Shaping an antibody interface around an AlpA family protein

An isoleucine projects from a loop of the target, an AlpA family phage regulatory protein from Xanthomonadaceae, and both chains of an antibody Fv gather around it. All structures and binding effects described here are computed predictions, and none has been measured.

The target sequence is: MASEKIDLILKMPAVVTITSLSESSIRRGMRNGIFPACKKLGPRAIGWPESAIRAWVAGTAALSAPQGGPPSGSSS

The starting antibody is: VH: EVKLEESGGGLVQPGGSMKLSCVASRFDIEYYWMNWVRQSPEKGLEWVAQIKTEYNDYATHYAESVKGRFTISRDDSKSSVYLQMNNLRAEDTGIYYCTGGEFANWGQGTLVTVSA VL: DIVMTQAAPSVPVTPGESVSISCRSSKSLVDPDFGSLLYWFLQRPGQSPQLLIYRAVFRASGVPDRFSGSGSGTAFTLRISRVEAEDVGVYYCMQSIETPFTFGAGTKLELK

This is the structural model for those sequences.
């Protein structure tokens, strides 16, 4: 069985913990384009793909999808 | 490997129109603002247009030199960003880059030449 | 519009030396939450710009640690230690604190 490539969806508390930013700083970052935008999951629910948050922490907005496939993996 | 790929450039007469496309692979553009930046010998690197995300109601901004003539748009389901350029002028000549992710990702550029 | 000034149009360098490239802005680039919104790019001959430093002081992923950024507010420096042949190209600074986003005119790094 090949490995699964599910990109977890993180909610605000997890993002605050991972980034060490306050919720208000995250929201300002989305308004000014510094922080990745959230996606609406429901009427009162928002989230981010874990890969986007990890890329932001690592200094890149451009994480490729996790492996699942062939080689190539150079960051850009 | 992340890739942004611009296309649609070429030779066009003043007053003409042209549409540029930017297709992203392994980069999920729906979470990021996207920009067009152009480069010419006369003006160097010049930001042209920006389109924000659904979080920002897809708001757009333009350089003063292109307002009313250029329209940026996106189709996140196709991982694509577009630049419709109307009423082109000689000073619009240059290499047009698509860039996003806080400017971490750039395409290879597509050349637009506006000449009689 | 914010004017970005790179006073040196070119900087000659011997491989192995360290160099600094300066950039000044006509207005403060400080964001209350994210530091100075100042970006450094390298454009090698025939290539598109490549992000080196974001928000003045952070090295982009995959960029060697011999590149570092410093400065805040209106005055910024890119430092390249132990310059290598692949570092040849034009270095640009850019601000993103307000639209229109604006670039410096560039500083060309040339091997002696």
């Amino acid at each position: 069985m090949a490995s699964e490539k599910i990109d977890l969806i993180l909610k605000m508390p997890a993002v605050v913990t991972i980034t060490s930013l306050s919720e208000s700083s995250i929201r300002r970052g989305m308004r000014n384009g510094i922080f990745p935008a959230c996606k609406k999951l429901g009427p009162r629910a928002i989230g981010w793909p874990e890969s986007a948050i990890r890329a932001w922490v690592a200094g890149t907005a451009a994480l490729s999808a996790p492996q699942g496939g062939p080689p190539s993996g150079s960051s850009s | 490997e992340v890739k942004l790929e611009e296309s649609g450039g070429g030779l066009v007469q003043p007053g003409g129109s042209m549409k540029l496309s930017c297709v992203a692979s392994r980069f999920d553009i729906e979470y990021y603002w996207m920009n067009w930046v152009r480069q010419s010998p006369e003006k160097g690197l010049e930001w042209v247009a920006q389109i924000k995300t659904e979080y920002n109601d897809y708001a757009t901004h333009y350089a003063e030199s292109v307002k009313g003539r250029f329209t940026i748009s996106r189709d996140d389901s196709k991982s694509s960003v577009y630049l419709q350029m109307n009423n082109l002028r000689a000073e619009d000549t240059g290499i047009y880059y698509c860039t996003g992710g806080e400017f971490a990702n750039w395409g290879q550029g597509t050349l637009v030449t506006v000449s009689a | 519009d914010i004017v970005m000034t790179q006073a040196a149009p070119s900087v000659p360098v011997t491989p192995g030396e360290s160099v600094s490239i300066s950039c000044r802005s006509s207005k403060s680039l400080v964001d209350p939450d994210f530091g100075s919104l100042l970006y450094w790019f390298l454009q090698r001959p025939g290539q598109s710009p490549q992000l080196l430093i974001y928000r003045a002081v952070f090295r982009a992923s995959g960029v060697p640690d011999r590149f570092s950024g410093s400065g805040s507010g209106t005055a910024f420096t890119l430092r390249i230690s132990r310059v290598e042949a692949e570092d040849v190209g034009v270095y640009y600074c850019m601000q993103s604190i307000e639209t229109p986003f604006t670039f410096g005119a560039g500083t060309k790094l040339e091997l002696k």

Residues are numbered sequentially along each chain, not by an antibody scheme. The isoleucine, target I34, touches light-chain F34, L37 and R55 and heavy-chain E102. Nearby, heavy-chain W33 covers target R31, N32 and G33, and heavy-chain Y31 forms a backbone hydrogen bond with target A37. Salt bridges join heavy-chain E30 to target K39 and light-chain D33 to target R28. Each mutant is made from, and compared with, the working design, the best antibody so far.

Light-chain V57T, in CDR-L2, leaves predicted binding about the same. Neither valine nor the similarly sized threonine keeps a contact with the target, so the new hydroxyl has no evident partner there.

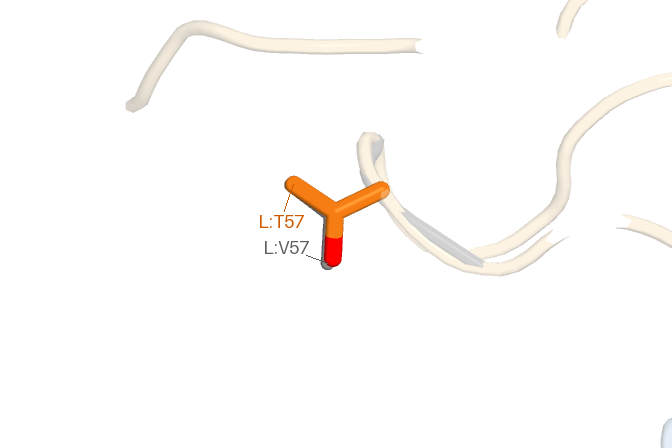
Light-chain V57T is shown with the old antibody laid onto the new pose, the old side chain gray and the new one orange; target residues, blue in close-ups, are too distant to appear. Throughout, dashed lines are the polar contacts of just the one model drawn; the text follows the consensus of the predictions, so the two can differ.

The CDR-H1 replacement heavy-chain F27Y makes little difference to predicted binding. The pose shifts, but either ring rests against target A62, and the added hydroxyl gains no hydrogen bond to the target.

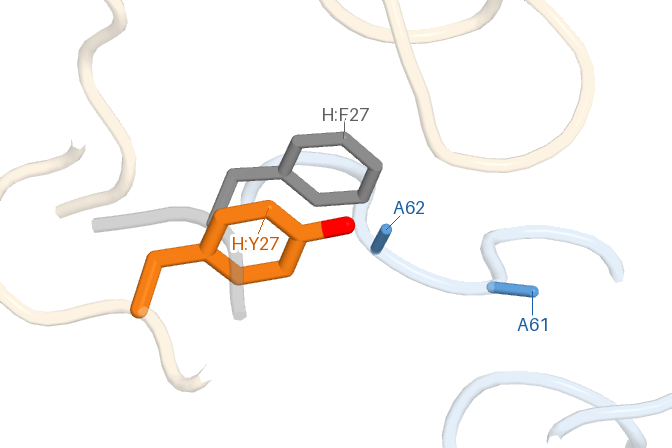
Heavy-chain F27Y is shown beside target A61 and A62.

Together, heavy-chain Y32F, E102R and A104N are predicted to diminish binding. In CDR-H1, the ring at position 32 still meets target P36. In CDR-H3, position 102 reverses its charge and leaves target I34 for W56, while position 104 loses a glancing contact with target A61. Light-chain R55 also leaves I34 as the pose moves. Uncovering the isoleucine may be costly, but no single replacement can be blamed.

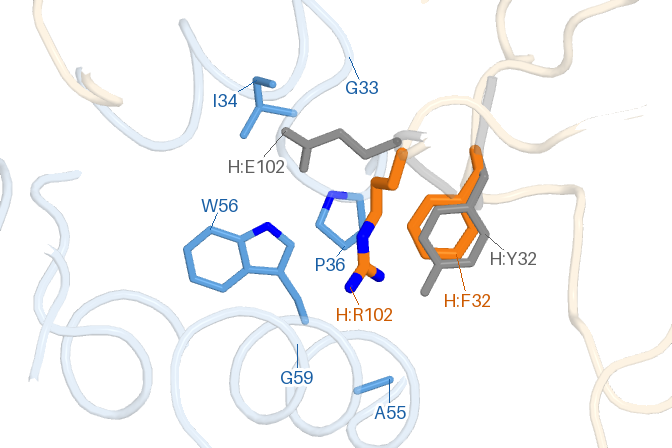
Heavy-chain E102R and Y32F are overlaid on the new pose near target I34, P36 and W56.

A mutant combining heavy-chain R26K with light-chain F34R and S61W is predicted to diminish binding. Heavy-chain position 26 has no lasting contact either way. The CDR-L1 phenylalanine lies against target L21, G29, I34 and W56, whereas arginine keeps only I34. In CDR-L2, tryptophan reaches target P71, but the backbone hydrogen bond to G59 is gone. The pose shifts, and light-chain D33 loses target S25. A charge seems ill suited to the phenylalanine's hydrophobic patch, although the effects cannot be separated.

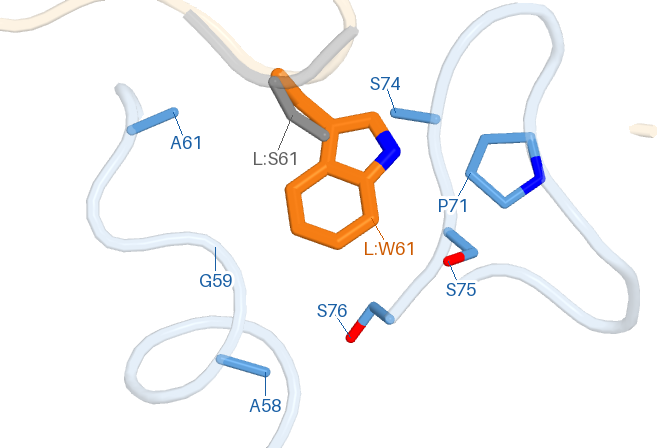
Light-chain S61W is overlaid on the new pose with target G59, A61 and P71.

Heavy-chain W33F, in CDR-H1, is predicted to boost binding and enters the working design. Phenylalanine covers target R31, N32 and G33 just as tryptophan does. The smaller ring may fit this turn more comfortably, but the contacts alone do not explain the gain.

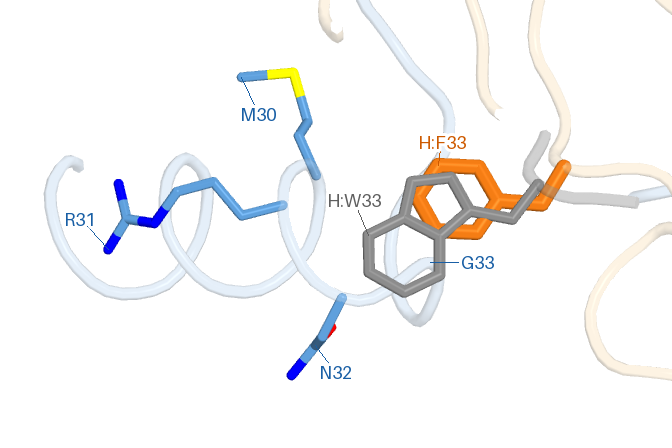
Heavy-chain W33F appears with target M30, R31, N32 and G33.

With heavy-chain F27M, predicted binding holds roughly level. In the current working design, the phenylalanine has no persistent target contact, and the flexible methionine finds none despite a shift in pose.

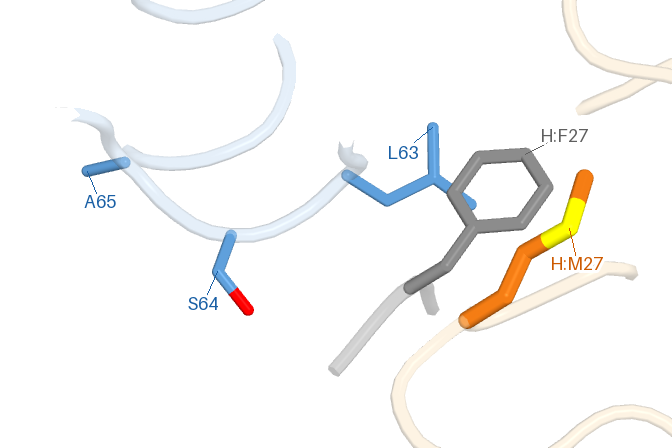
Heavy-chain F27M is shown near target L63, S64 and A65.

In CDR-H2, heavy-chain N56Y is predicted to be about neutral for binding. Asparagine hydrogen-bonds to the backbone of target M30; tyrosine bonds to that of R31 instead and lies against both residues. Heavy-chain F33 meanwhile loses touch with target N32, so gains and losses may cancel.

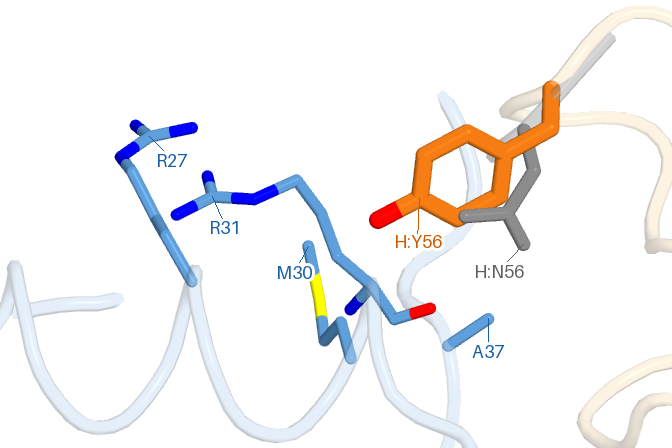
Heavy-chain N56Y is overlaid on the new pose beside target M30 and R31.

Light-chain L37F, in CDR-L1, is predicted to diminish binding sharply. Both side chains touch target I34, but the pose changes with phenylalanine. A likely reading is that the space beside the isoleucine suits a branched leucine and cannot take a broad, rigid ring. Keeping a contact does not guarantee keeping the fit.

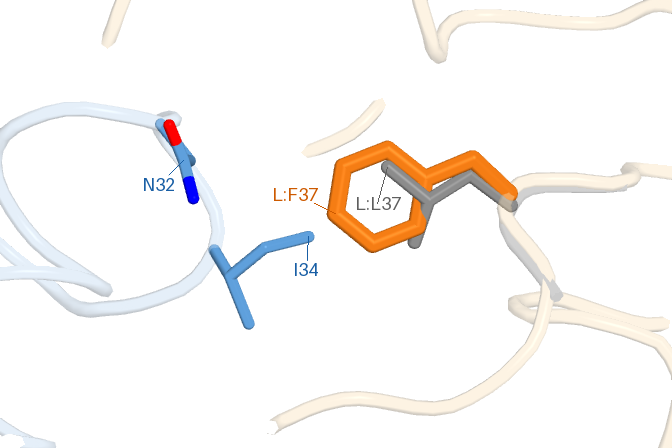
Light-chain L37F is overlaid on the new pose with target N32 and I34.

Predicted binding diminishes with light-chain D31K, in the same loop. The aspartate only grazes target N32 in the working design, and lysine merely brushes N32 and I34. The pose shifts, and light-chain R55 loses I34. The long, positive side chain may unsettle the packing around the isoleucine, and it may be a poor match for a target helix rich in arginine.

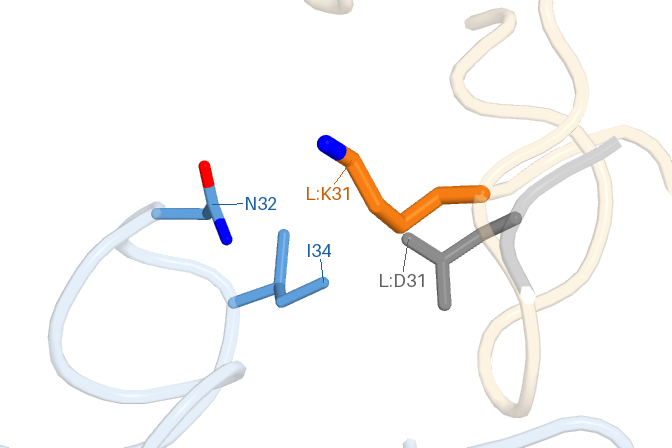
Light-chain D31K appears beside target N32 and I34.

Heavy-chain A104F is predicted to boost binding, and the working design takes it on. Alanine at this CDR-H3 position now reaches only target T60, whereas phenylalanine spreads across G59, T60 and A61. In the adjusted pose, heavy-chain Y32 also meets target A62. The ring probably buries a stretch of loop that a methyl group leaves open.

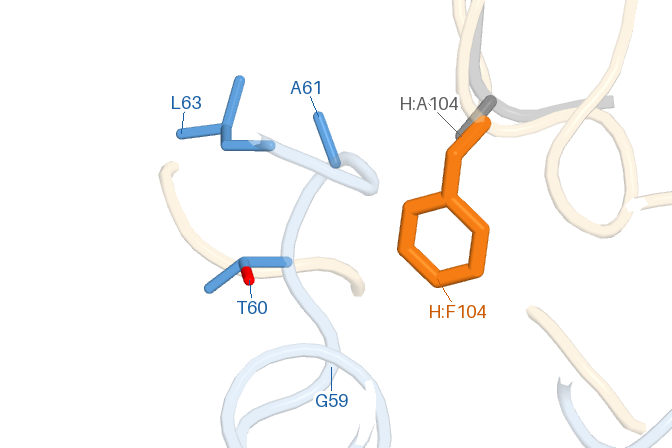
Heavy-chain A104F is shown with target G59, T60, A61 and L63.

The replacement heavy-chain F33L diminishes predicted binding. Leucine retains target G33 but gives up R31 and N32. As the pose moves, heavy-chain N56 loses its hydrogen bond to target M30, and light-chain F34 parts from target W56. Since tryptophan and phenylalanine both span this turn, a flat aromatic face seems to matter more than hydrophobicity alone.

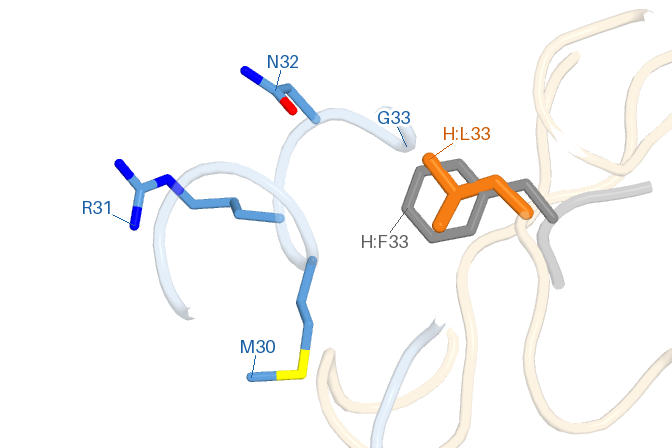
Heavy-chain F33L is drawn alongside target R31, N32 and G33.

Combining heavy-chain F27Q and F104N with light-chain D31T is predicted to diminish binding. The pose shifts, and heavy-chain position 27 trades its present contact, target A62, for L63. Asparagine at 104 hydrogen-bonds to the backbone of target A62 and A65 but abandons the surface from G59 to A61. Light-chain T31 loses the faint contact with target N32, and light-chain S61 loses its bond to target G59. The new hydrogen bonds apparently fail to repay these losses, though each replacement's share is unknown.

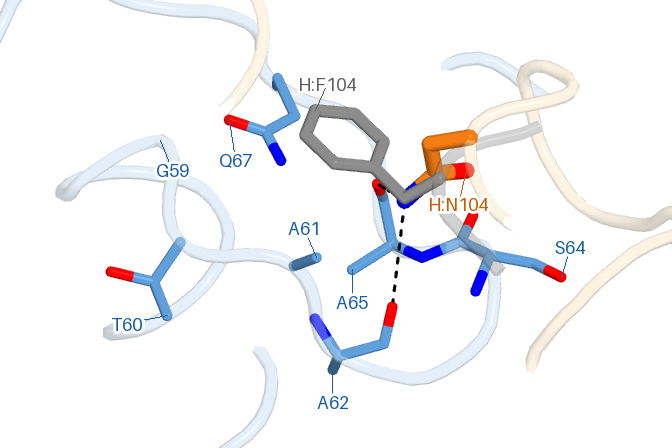
Heavy-chain F104N is shown with target G59, T60, A61, A62, S64 and A65.

Heavy-chain F27H scarcely alters predicted binding. Histidine lies against target L63 and S64 in place of A62. In the shifted pose, heavy-chain L4 and I29 also reach L63, and heavy-chain Y32 hydrogen-bonds to the backbone of target A62. These extra contacts bring no clear advantage, so phenylalanine stays.

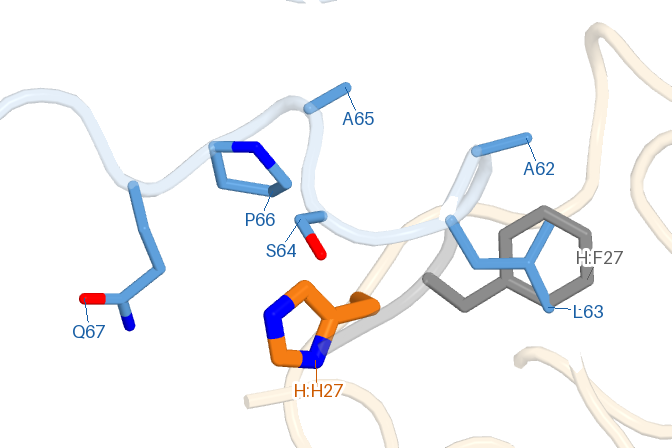
Heavy-chain F27H appears with the target segment from A62 to Q67.

When heavy-chain F27H comes with light-chain F58H and S96N, the mutant is predicted to boost binding, and all three pass into the working design. Heavy-chain H27 touches target L63, S64 and A65, with the same neighboring gains as before. Light-chain position 58, in CDR-L2, has no stable target contact in either form, while N96 in CDR-L3 just reaches target I34, which serine does not. Because F27H alone is neutral, one or both light-chain replacements probably contribute, perhaps in concert with it, but their sparse contacts do not show how.

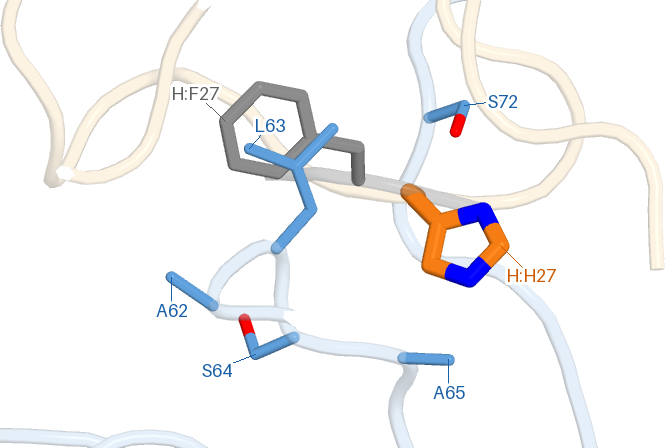
Heavy-chain F27H is drawn with target A62, L63, S64, A65 and S72.

Light-chain Y39W, in CDR-L1, is predicted to diminish binding. Tyrosine lightly touches target I34, whereas tryptophan makes no lasting contact, and light-chain R55 loses both target I34 and W56. The bulkier ring may act indirectly, by displacing that arginine.

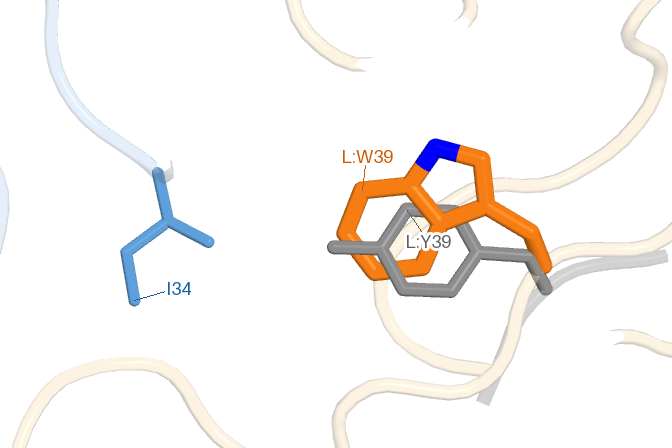
Light-chain Y39W is shown near target I34.

Predicted binding is essentially unchanged by light-chain D31H. In this working design, aspartate hydrogen-bonds to target N32, and histidine does the same. A negative charge therefore seems unnecessary here, and the earlier lysine may have suffered from its length or positive charge.

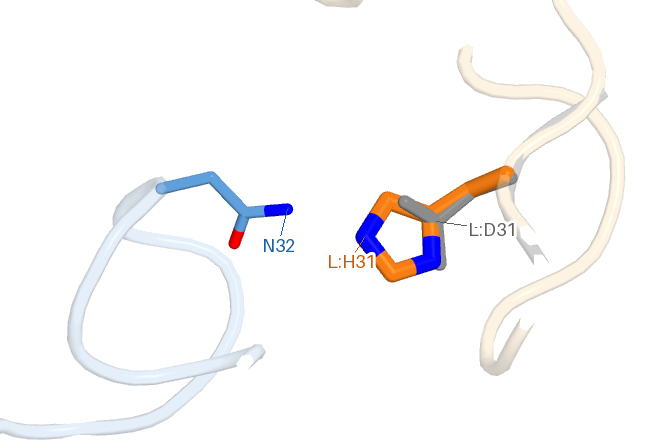
Light-chain D31H appears beside target N32.

Heavy-chain R26M, D28S and N105L together leave predicted binding about where it is. In CDR-H1, position 26 loses target P70 and position 28 loses a backbone hydrogen bond to target S64. In CDR-H3, leucine keeps the asparagine's contact with target L63 and adds A61. These changes may offset one another, and none is carried forward.

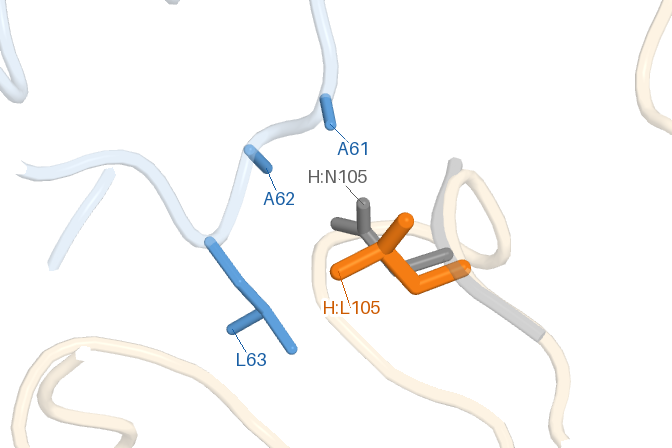
Heavy-chain N105L is shown with target A61, A62 and L63.

The best design overall carries heavy-chain F27H, W33F and A104F with light-chain F58H and S96N. Relative to the starting antibody, this set is predicted to boost binding greatly, and its interface is modelled with confidence.

Its sequence is: VH: EVKLEESGGGLVQPGGSMKLSCVASRHDIEYYFMNWVRQSPEKGLEWVAQIKTEYNDYATHYAESVKGRFTISRDDSKSSVYLQMNNLRAEDTGIYYCTGGEFFNWGQGTLVTVSA VL: DIVMTQAAPSVPVTPGESVSISCRSSKSLVDPDFGSLLYWFLQRPGQSPQLLIYRAVHRASGVPDRFSGSGSGTAFTLRISRVEAEDVGVYYCMQNIETPFTFGAGTKLELK

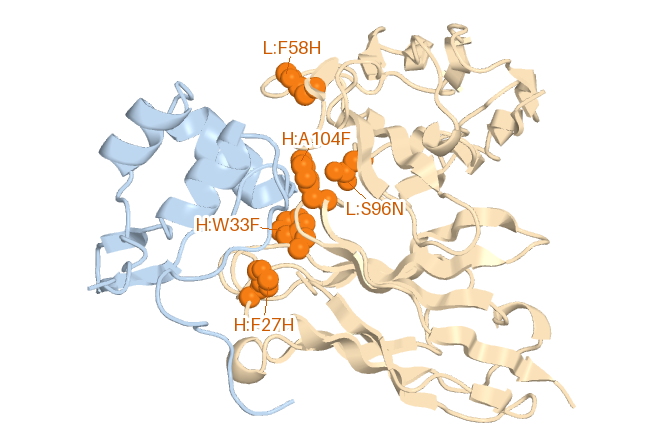
The whole final complex is shown with the target pale blue, the antibody pale orange and the side chains that differ from the start as orange spheres.

The predictions favor a binder that encloses target I34 without crowding it, using light-chain F34, L37 and R55 and heavy-chain E102. They favor phenylalanine over tryptophan or leucine at heavy-chain 33, against target R31 to G33, and over alanine at heavy-chain 104, along target G59 to A62. Heavy-chain 27 tolerates several side chains, and histidine there accompanies a predicted gain only alongside light-chain H58 and N96.

Around this core, the favored design keeps acidic partners for target R28 and K39, backbone hydrogen bonds to target A37 and G59, and a hydrogen-bonding partner for target N32 at light-chain 31, where aspartate or histidine serves. The predictions disfavor lysine at that position, tryptophan at light-chain 39 and, most strongly, phenylalanine in place of light-chain L37 beside the target's isoleucine.